Nanobody design against the Rho-binding antiterminator

The target is the Rho-binding antiterminator from an unclassified Pseudoalteromonas.

Target sequence: MAYMPISCEQHDQIEIYCMRHNEVSVTLHSGEQFCARAEDVGIVSGQGEWLHFSNHASVRLDQIKAISLA

Starting nanobody, numbered sequentially rather than by an antibody scheme: EVQLVESGGGLVQAGGSLRLSCAASGFTFPIIVMYWYRQAPGKEREWVAAIFSDGSTNYADSVKGRFTISRDNSKNTVYLQMNSLKPEDTAVYYCNVEADDDDGNLYDYWGQGTQVTVSS

Predicted starting complex, target first:
């Protein structure tokens, strides 16, 4: 990861979003914003940790600028 | 010169099956994830499925249990097996590839699309 790591607290919150299948509002460092339902988070071997959604393409955690309940 | 070429689209009756292919060439750095997206007339492009370099897969809820994504790393080719097709699956299907450079930047590449039409 070449950028700021997410906090342990934010990572824990993302895990909770996935367990509860929450609709989340995501802002990426690119400026893109979207809402999607969180499904799972985990390591892709050799490619970092990714957040997966039921209705949107996955994002690598280092791309996330902000995330909250939608 | 990077190229993504989709094929396998066509007209099929509801309940039928199709297999799409996307051949990727010209990449000088590793492909991380390959996606299928689709766009129906008058709608936003939507994500359908993903396959990562480690073989893990993810699917949109609307296609789970009906579609299967796979890849052949020796050919840099991704496939989408579409079963139990519904009229709602009618769309142009696009291949999308994300690749990583040494600096951790992700680059997106898109194919031209292949039409799938499911008649009732």
């Amino acid at each position: 990861m070449a950028y700021m790591p997410i906090s342990c607290e934010q990572h824990d919150q993302i895990e909770i979003y996935c367990m509860r299948h929450n609709e989340v509002s995501v802002t990426l460092h690119s400026g893109e914003q979207f809402c999607a339902r969180a499904e799972d988070v985990g390591i892709v071997s050799g490619q970092g940790e990714w957040l997966h959604f039921s209705n949107h393409a996955s994002v690598r955690l280092d791309q996330i600028k902000a995330i909250s309940l939608a | 010169e990077v190229q993504l070429v989709e094929s396998g689209g066509g007209l099929v009756q509801a309940g039928g099956s199709l297999r799409l292919s996307c051949a990727a060439s010209g990449f000088t750095f590793p492909i991380i994830v390959m996606y299928w997206y689709r766009q129906a007339p008058g709608k936003e492009r939507e994500w359908v499925a993903a396959i990562f370099s480690d073989g893990s897969t993810n699917y949109a809820d609307s296609v789970k249990g009906r579609f299967t994504i796979s890849r052949d790393n020796s050919k840099n080719t991704v496939y989408l097996q579409m079963n139990s097709l519904k009229p709602e699956d009618t769309a142009v299907y696009y291949c999308n590839v994300e690749a990583d450079d040494d600096d951790g930047n992700l680059y997106d590449y898109w194919g031209q699309g292949t039409q799938v039409t499911v008649s009732s």

All structures and binding effects described here are computed, not measured.

Trial 1. The binder receives p.Asp100Val and p.Asp103Leu in CDR3. Asp100 forms a salt bridge with target Arg60, while Asp103 has no stable contact. Computationally, this variant binds less well than the starting design, which is kept. Val100 only grazes target Gln47 and Arg60, and Leu103 stays free. The lost salt bridge may matter, but the two effects cannot be separated.

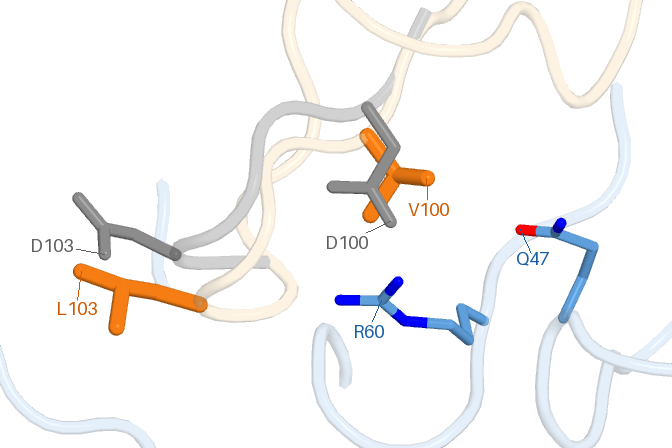
Replacements p.Asp100Val and p.Asp103Leu, with old side chains gray, new ones orange, and target Gln47 and Arg60 blue. In every panel, a dashed line is a polar contact in that particular model; the description keeps to bonds found in a majority of the models.

Trial 2. Replacements p.Tyr35Trp (CDR1) and p.Asp54Thr (CDR2) come together. Tyr35 rests on target Ala57; Asp54 lies against target Val44 and Ser45, hydrogen bonding to the latter's backbone. Predicted status: affinity greatly diminished, pair dropped. No reliable binding pose emerges, so contacts cannot explain the loss.

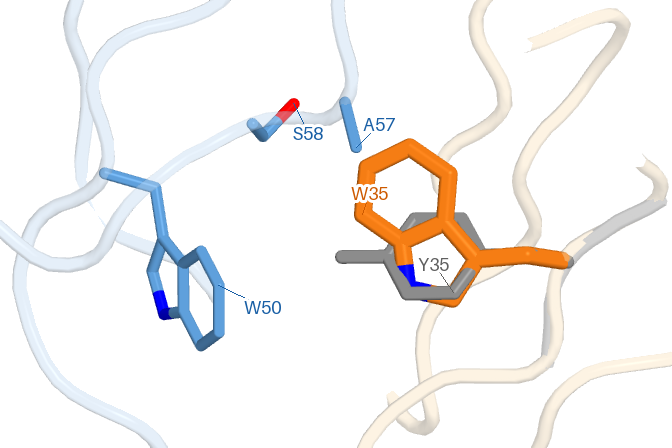
Replacement p.Tyr35Trp, overlaid on the earlier pose, with target Trp50, Ala57 and Ser58.

Trial 3. Replacements p.Asn105Thr and p.Asp108Lys alter CDR3 residues with no lasting target contact. If we introduce them, we see tighter predicted binding, and both are carried forward. Thr105 stays free, Lys108 brushes target Glu32, and binder Leu106 gains packing against target Trp50. A positive charge in place of a negative one near Glu32 plausibly helps.

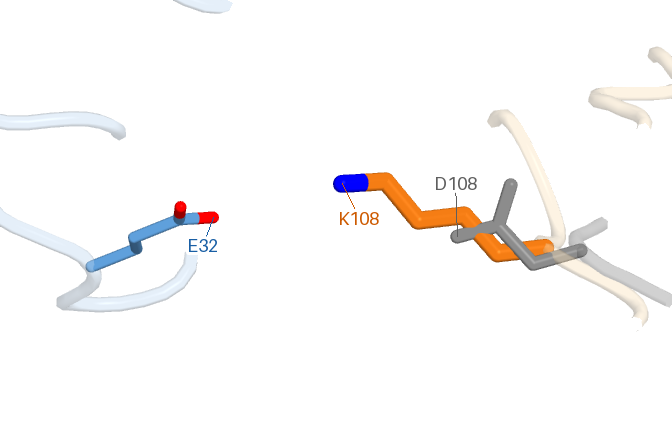
Replacement p.Asp108Lys with target Glu32.

Trial 4. This trial pairs p.Ile32Tyr (CDR1) with p.Ser53Asn (CDR2). Ile32 sits against target Gln47 and Trp50, and Ser53 skims target Ser45 and Gln47. Computed verdict: a much impaired binder, not kept. Asn53 gains packing and a backbone hydrogen bond with Gln47, but Tyr32 leaves Trp50 and binder Asp54 loses its hydrogen bond. The new contacts apparently fail to offset the disturbed ones.

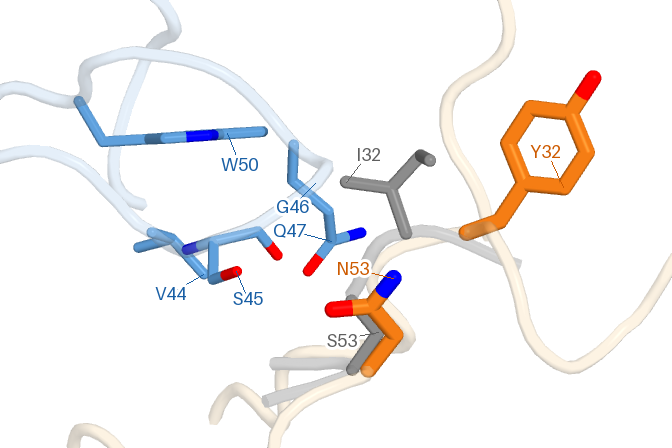
Replacements p.Ile32Tyr and p.Ser53Asn with target Ser45, Gln47 and Trp50.

Trial 5. The replacements are p.Tyr35Phe and, in CDR2, p.Asn58Gly. In the best design so far, Tyr35 touches target Ala57 and hydrogen bonds to the target Ser58 backbone; binder Asn58 packs against and hydrogen bonds to target His52. Computationally, the variant binds far less well and is discarded. Phe35 keeps the Ala57 contact, Gly58 makes none, and the pose shifts, perhaps because both hydrogen bonds are gone.

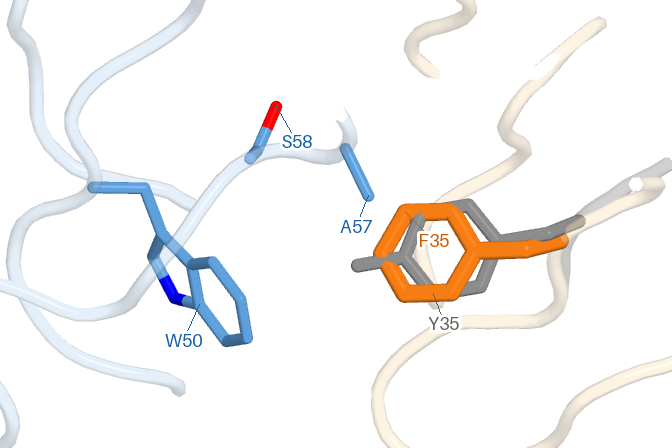
Replacement p.Tyr35Phe with target Trp50, Ala57 and Ser58.

Trial 6. Replacements p.Tyr35Gln and p.Asp54Gly change the residues that meet target Ala57 and Ser58, and Val44 and Ser45, respectively. Predicted status: affinity about the same, pair not adopted. Gln35 hardly reaches Ala57 and Gly54 loses contact. New hydrogen bonds, from binder Ser53 to target Gln47 and from the binder Gly104 backbone to target Gln63, may compensate.

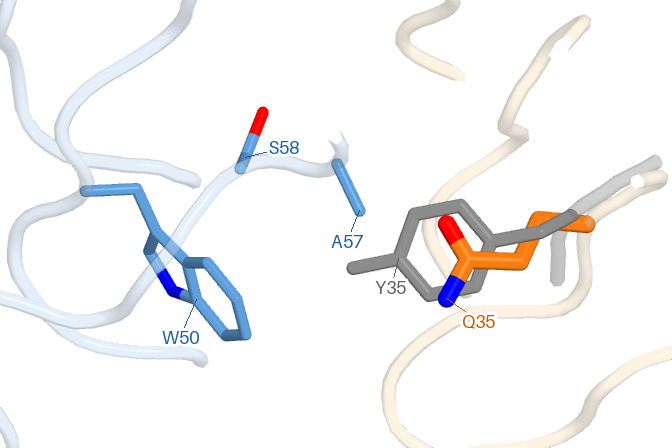
Replacement p.Tyr35Gln with target Trp50, Ala57 and Ser58.

Trial 7. Here p.Tyr35Leu accompanies p.Leu106Ala (CDR3). Tyr35 meets target Ala57 and Ser58, while Leu106 lies against target Trp50 and Arg60. If we introduce both, modelled binding is far looser, so neither stays. The pose is uncertain, although alanine would be expected to give up much of leucine's nonpolar packing.

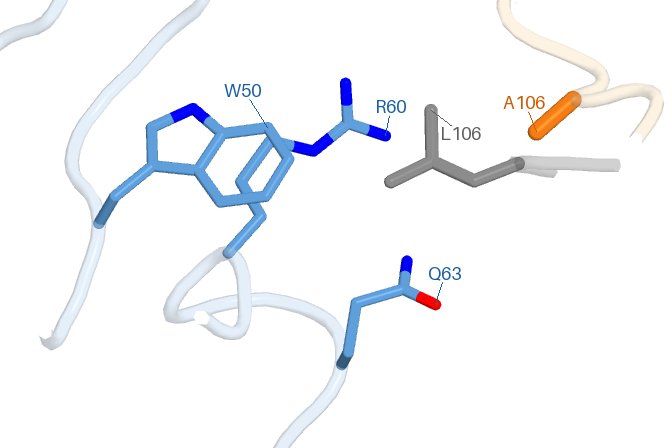
Replacement p.Leu106Ala, overlaid on the earlier pose, with target Trp50, Arg60 and Gln63.

Trial 8. CDR3 receives p.Glu98Lys and p.Leu106Phe. Glu98 grazes target Trp50, and Leu106 rests on target Trp50 and Arg60. Computed verdict: a much impaired binder, set aside. Lys98 skims target Gln63. Phe106 packs against Arg60 and Gln63 but not Trp50, and binder Gly104 loses its backbone hydrogen bond to Arg60. The larger ring or the reversed charge may unsettle the loop.

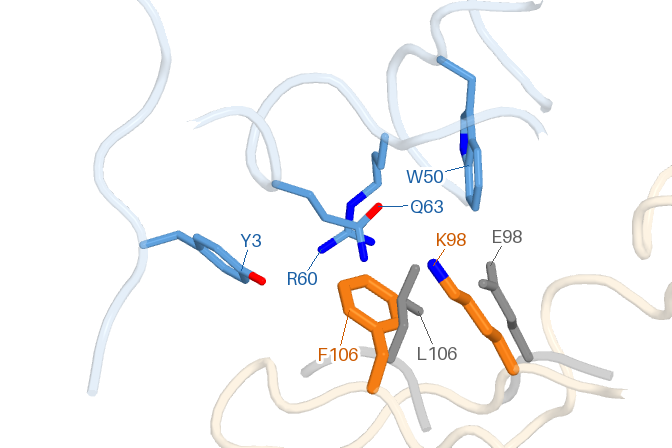
Replacements p.Glu98Lys and p.Leu106Phe with target Trp50, Arg60 and Gln63.

Trial 9. This trial combines p.Ile32Val and p.Asp100Val. Ile32 contacts target Gln47 and Trp50, and Asp100 pairs with target Arg60. Computationally, the variant binds better than the best design so far and takes its place. Val32 keeps both contacts, Val100 only brushes Gln47 and Arg60, and binder Leu106 gains target Gln63. The salt bridge thus seems dispensable, and the contrast with trial 1 may reflect the partner replacement or the changed background.

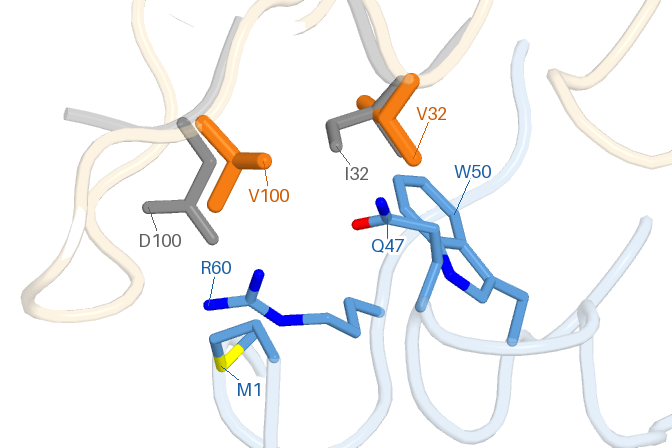
Replacements p.Ile32Val and p.Asp100Val with target Gln47, Trp50 and Arg60.

Trial 10. Replacements p.Tyr35His and p.Asp54Tyr remove side chains that hydrogen bond to the target backbone at Ser58 and Ser45, respectively. Predicted status: affinity sharply diminished, pair dropped. His35 just reaches target Ala57, and Tyr54 leans on Ser45. Both bonds vanish without the new ones seen in trial 6, which may explain the difference.

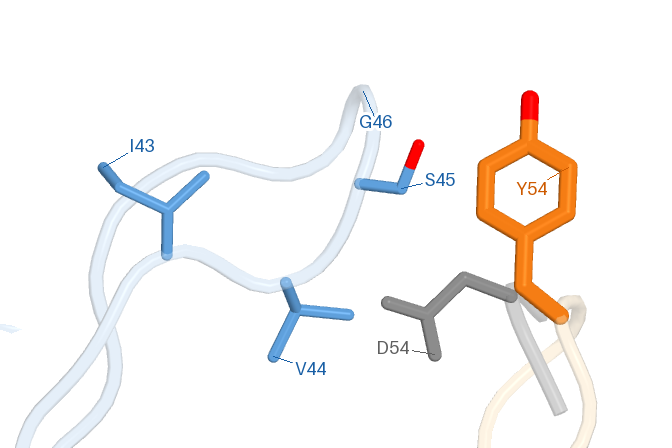
Replacement p.Asp54Tyr with target Val44 and Ser45.

Trial 11. The binder receives p.Glu98Asp and p.Val100Ile. Glu98 lightly touches target Trp50 and Ser58, as Val100 does target Gln47 and Arg60. If we make these changes, predicted binding is much looser, and they are discarded. Both new residues remain marginal, but binder Leu106 comes away from target Arg60 and Gln63, suggesting an indirect cost through loop shape.

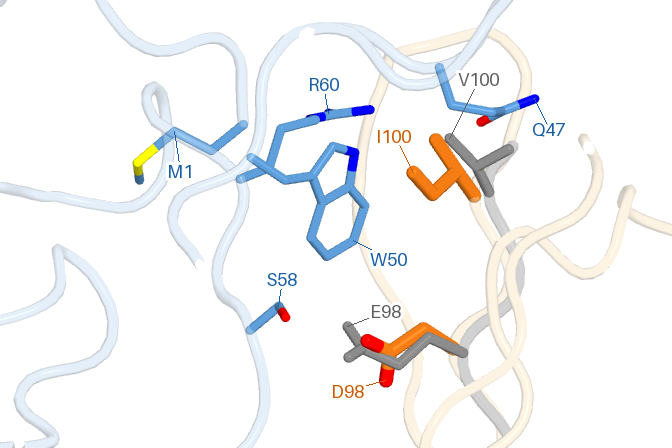
Replacements p.Glu98Asp and p.Val100Ile with target Gln47, Trp50 and Arg60.

Trial 12. Next come p.Glu98Met and p.Gly104Arg in CDR3. Glu98 skims target Trp50 and Ser58, and the Gly104 backbone hydrogen bonds to target Arg60. Computed verdict: an impaired binder, not kept. Met98 has no stable contact. Arg104 keeps the bond, packs against Arg60 and forms a salt bridge with target Asp62, but repulsion from Arg60 or the loss of Glu98 may outweigh these gains.

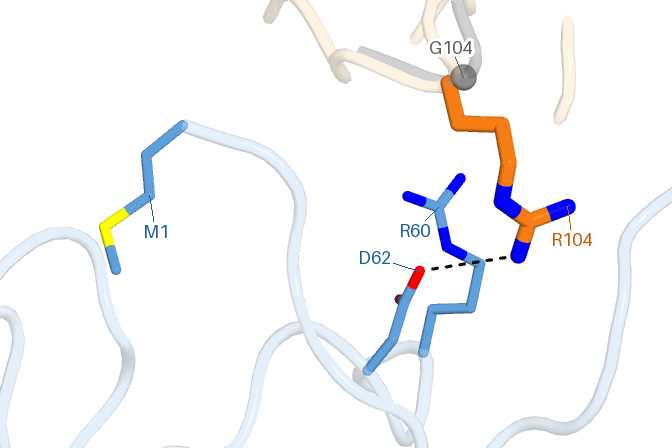
Replacement p.Gly104Arg with target Arg60 and Asp62.

Trial 13. Here p.Val100Ile joins p.Leu106Asn. Val100 grazes target Gln47 and Arg60, while Leu106 packs against target Trp50, Arg60 and Gln63. Computationally, the variant binds far less well and is dropped. Ile100 settles on Arg60, but Asn106 retains only a faint touch on Gln63. A small polar amide is probably a poor substitute for leucine here.

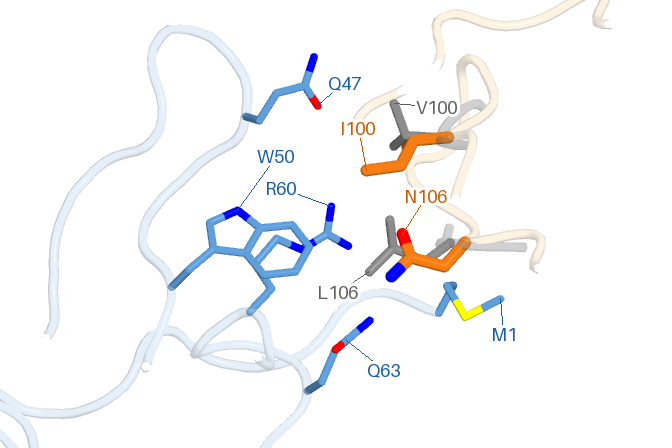
Replacements p.Val100Ile and p.Leu106Asn with target Trp50, Arg60 and Gln63.

Trial 14. The replacements are p.Asp54Asn and p.Val100Ala. Asp54 touches target Val44 and bonds to the target Ser45 backbone; Val100 brushes target Gln47 and Arg60. Predicted status: affinity diminished, pair not adopted. Asn54 keeps only glancing contacts and Ala100 has none. The neutral amide may be a weaker partner for that backbone than the carboxylate.

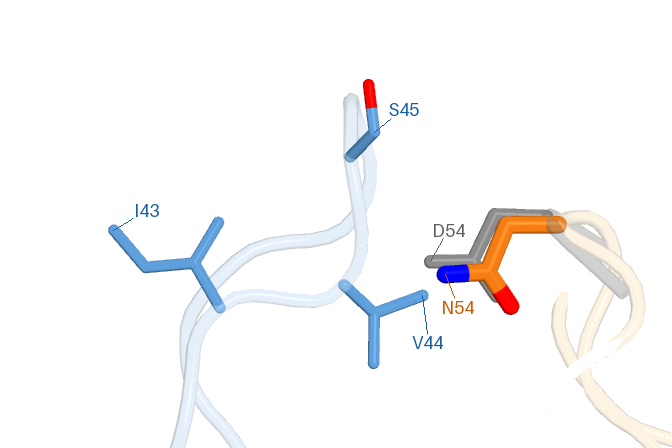
Replacement p.Asp54Asn with target Ile43, Val44 and Ser45.

Trial 15. This trial pairs p.Tyr35Gln with p.Asn58Arg. Tyr35 contacts target Ala57 and Ser58, and binder Asn58 hydrogen bonds to target His52. If we introduce both, we see tighter predicted binding, and this becomes the best design so far. Gln35 only grazes Ala57, while Arg58 lies against His52 and forms salt bridges with target Glu39 and Asp40. A long cation reaching this acidic pair is the likely benefit, though it is not tested alone.

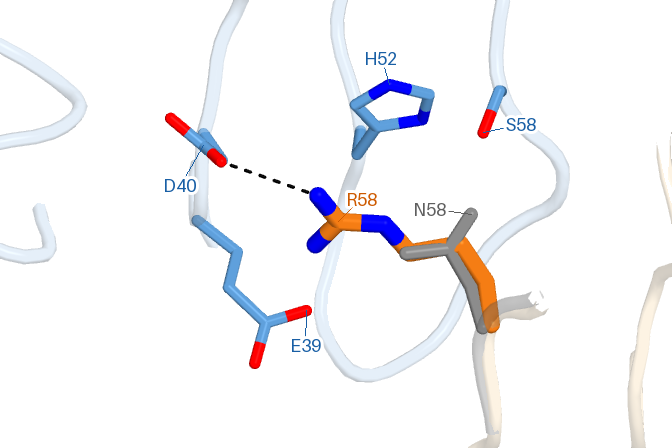
Replacement p.Asn58Arg with target Glu39, Asp40 and His52.

Trial 16. The binder receives p.Asp54Asn and p.Gly104Asp. Asp54 holds target Val44 and Ser45, and the Gly104 backbone bonds to target Arg60. Computed verdict: a greatly impaired binder, discarded. Asn54 again loses the hydrogen bond to Ser45. Asp104 adds a salt bridge with Arg60 but sits near target Asp62, so repulsion may compound that loss.

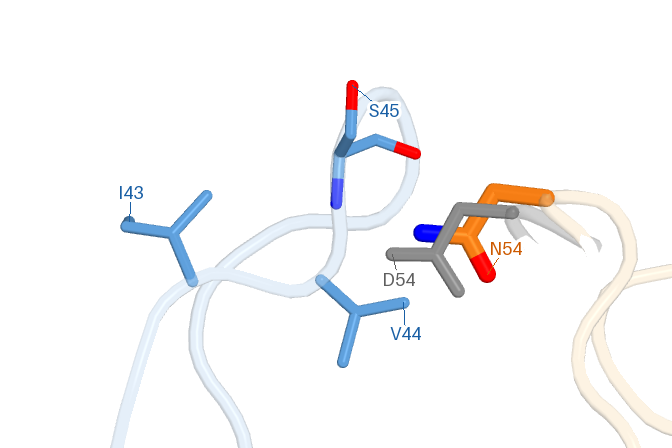
Replacement p.Asp54Asn with target Ile43, Val44 and Ser45.

Trial 17. CDR2 receives p.Phe52Leu and p.Asp54Tyr. Phe52 nestles against target Val44, Trp50 and His52, and Asp54 meets target Val44 and Ser45. Computationally, the variant binds much less well and is not kept. Both new residues make only faint contact, and the pose shifts. Binder Val33 and Tyr37 gain contacts, but binder Arg58 loses target Asp40 and His52. The phenyl ring may help anchor the original orientation.

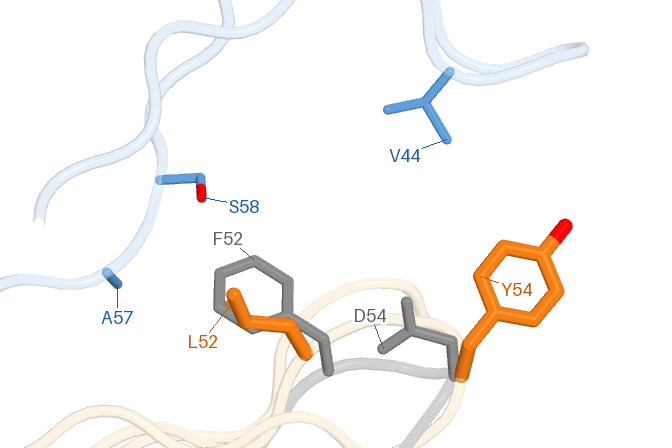
Replacements p.Phe52Leu and p.Asp54Tyr, with the old binder overlaid on the new pose, and target Val44, Ala57 and Ser58.

Trial 18. Here p.Val100Ser accompanies p.Asp103Met. Val100 skims target Gln47 and Arg60, and Asp103 has no lasting contact. Predicted status: affinity roughly retained, pair not adopted. Ser100 makes the same light contacts and Met103 brushes target Met1, suggesting that both lie at the edge of the interface.

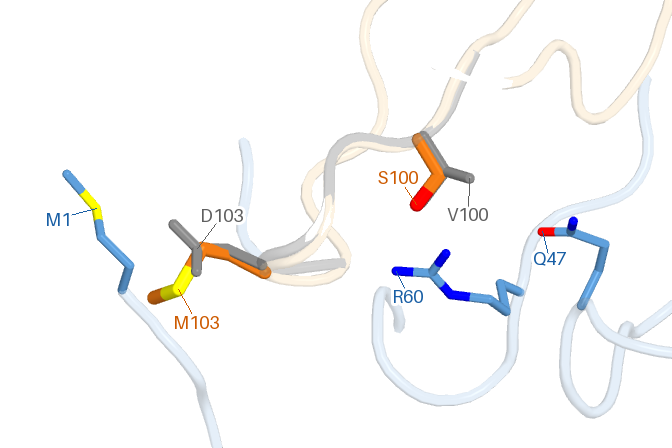
Replacements p.Val100Ser and p.Asp103Met with target Met1, Gln47 and Arg60.

Trial 19. The replacements are p.Arg58Asn and p.Gly104Asp. Arg58 engages target Glu39, Asp40 and His52, and the Gly104 backbone bonds to target Arg60. If we introduce them, modelled binding is far looser, so neither stays. Asn58 hydrogen bonds to His52 but forfeits the salt bridges, while Asp104 again pairs with Arg60 close to target Asp62. Lost attraction and added repulsion could both contribute.

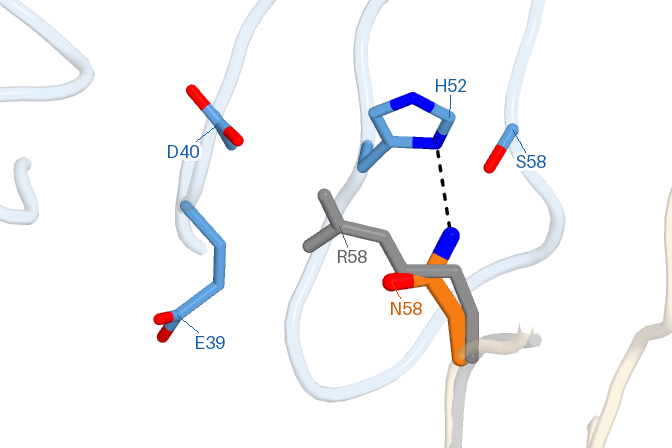
Replacement p.Arg58Asn with target Glu39, Asp40 and His52.

The best design overall comes from trial 15 and carries p.Ile32Val, p.Tyr35Gln, p.Asn58Arg, p.Asp100Val, p.Asn105Thr and p.Asp108Lys. It is predicted to bind far better than the start, with a confidently modelled interface.

Final sequence: EVQLVESGGGLVQAGGSLRLSCAASGFTFPIVVMQWYRQAPGKEREWVAAIFSDGSTRYADSVKGRFTISRDNSKNTVYLQMNSLKPEDTAVYYCNVEAVDDDGTLYKYWGQGTQVTVSS

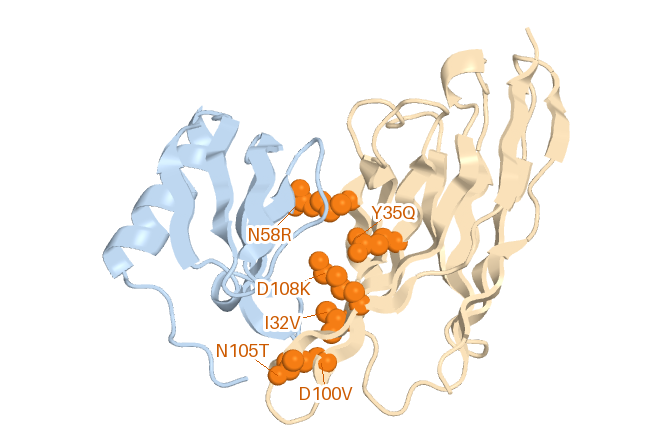
The final complex, with the target pale blue, the binder pale orange and side chains that differ from the start as orange spheres.

Because replacements come in pairs, preferences at single positions are inferences. The predictions favor nonpolar packing around target Trp50, supplied by a small branched side chain at binder position 32, an aromatic ring at 52 and leucine at 106. They also favor positive charges facing the target's acidic strand residues: binder Arg58 with Glu39 and Asp40, and binder Lys108 with Glu32, a salt bridge in the final model. The unchanged framework contributes too, with Trp47 against target Asn55 to Ala57, Asp61 bonded backbone to backbone with target Ser54, and Lys64 paired with target Glu39.

The predictions further favor keeping binder Asp54 against the target Ser45 backbone, although glycine is tolerated in one pairing. They prefer glycine at binder position 104, where either charge meets a like charge on target Arg60 or Asp62. Binder position 35 accepts tyrosine or glutamine, and 100 needs no salt bridge. The changes to avoid, on these predictions, are those that pull binder Phe52 or Leu106 off the target, add bulk at 32 or 54, put a charge at 104, or replace Glu98.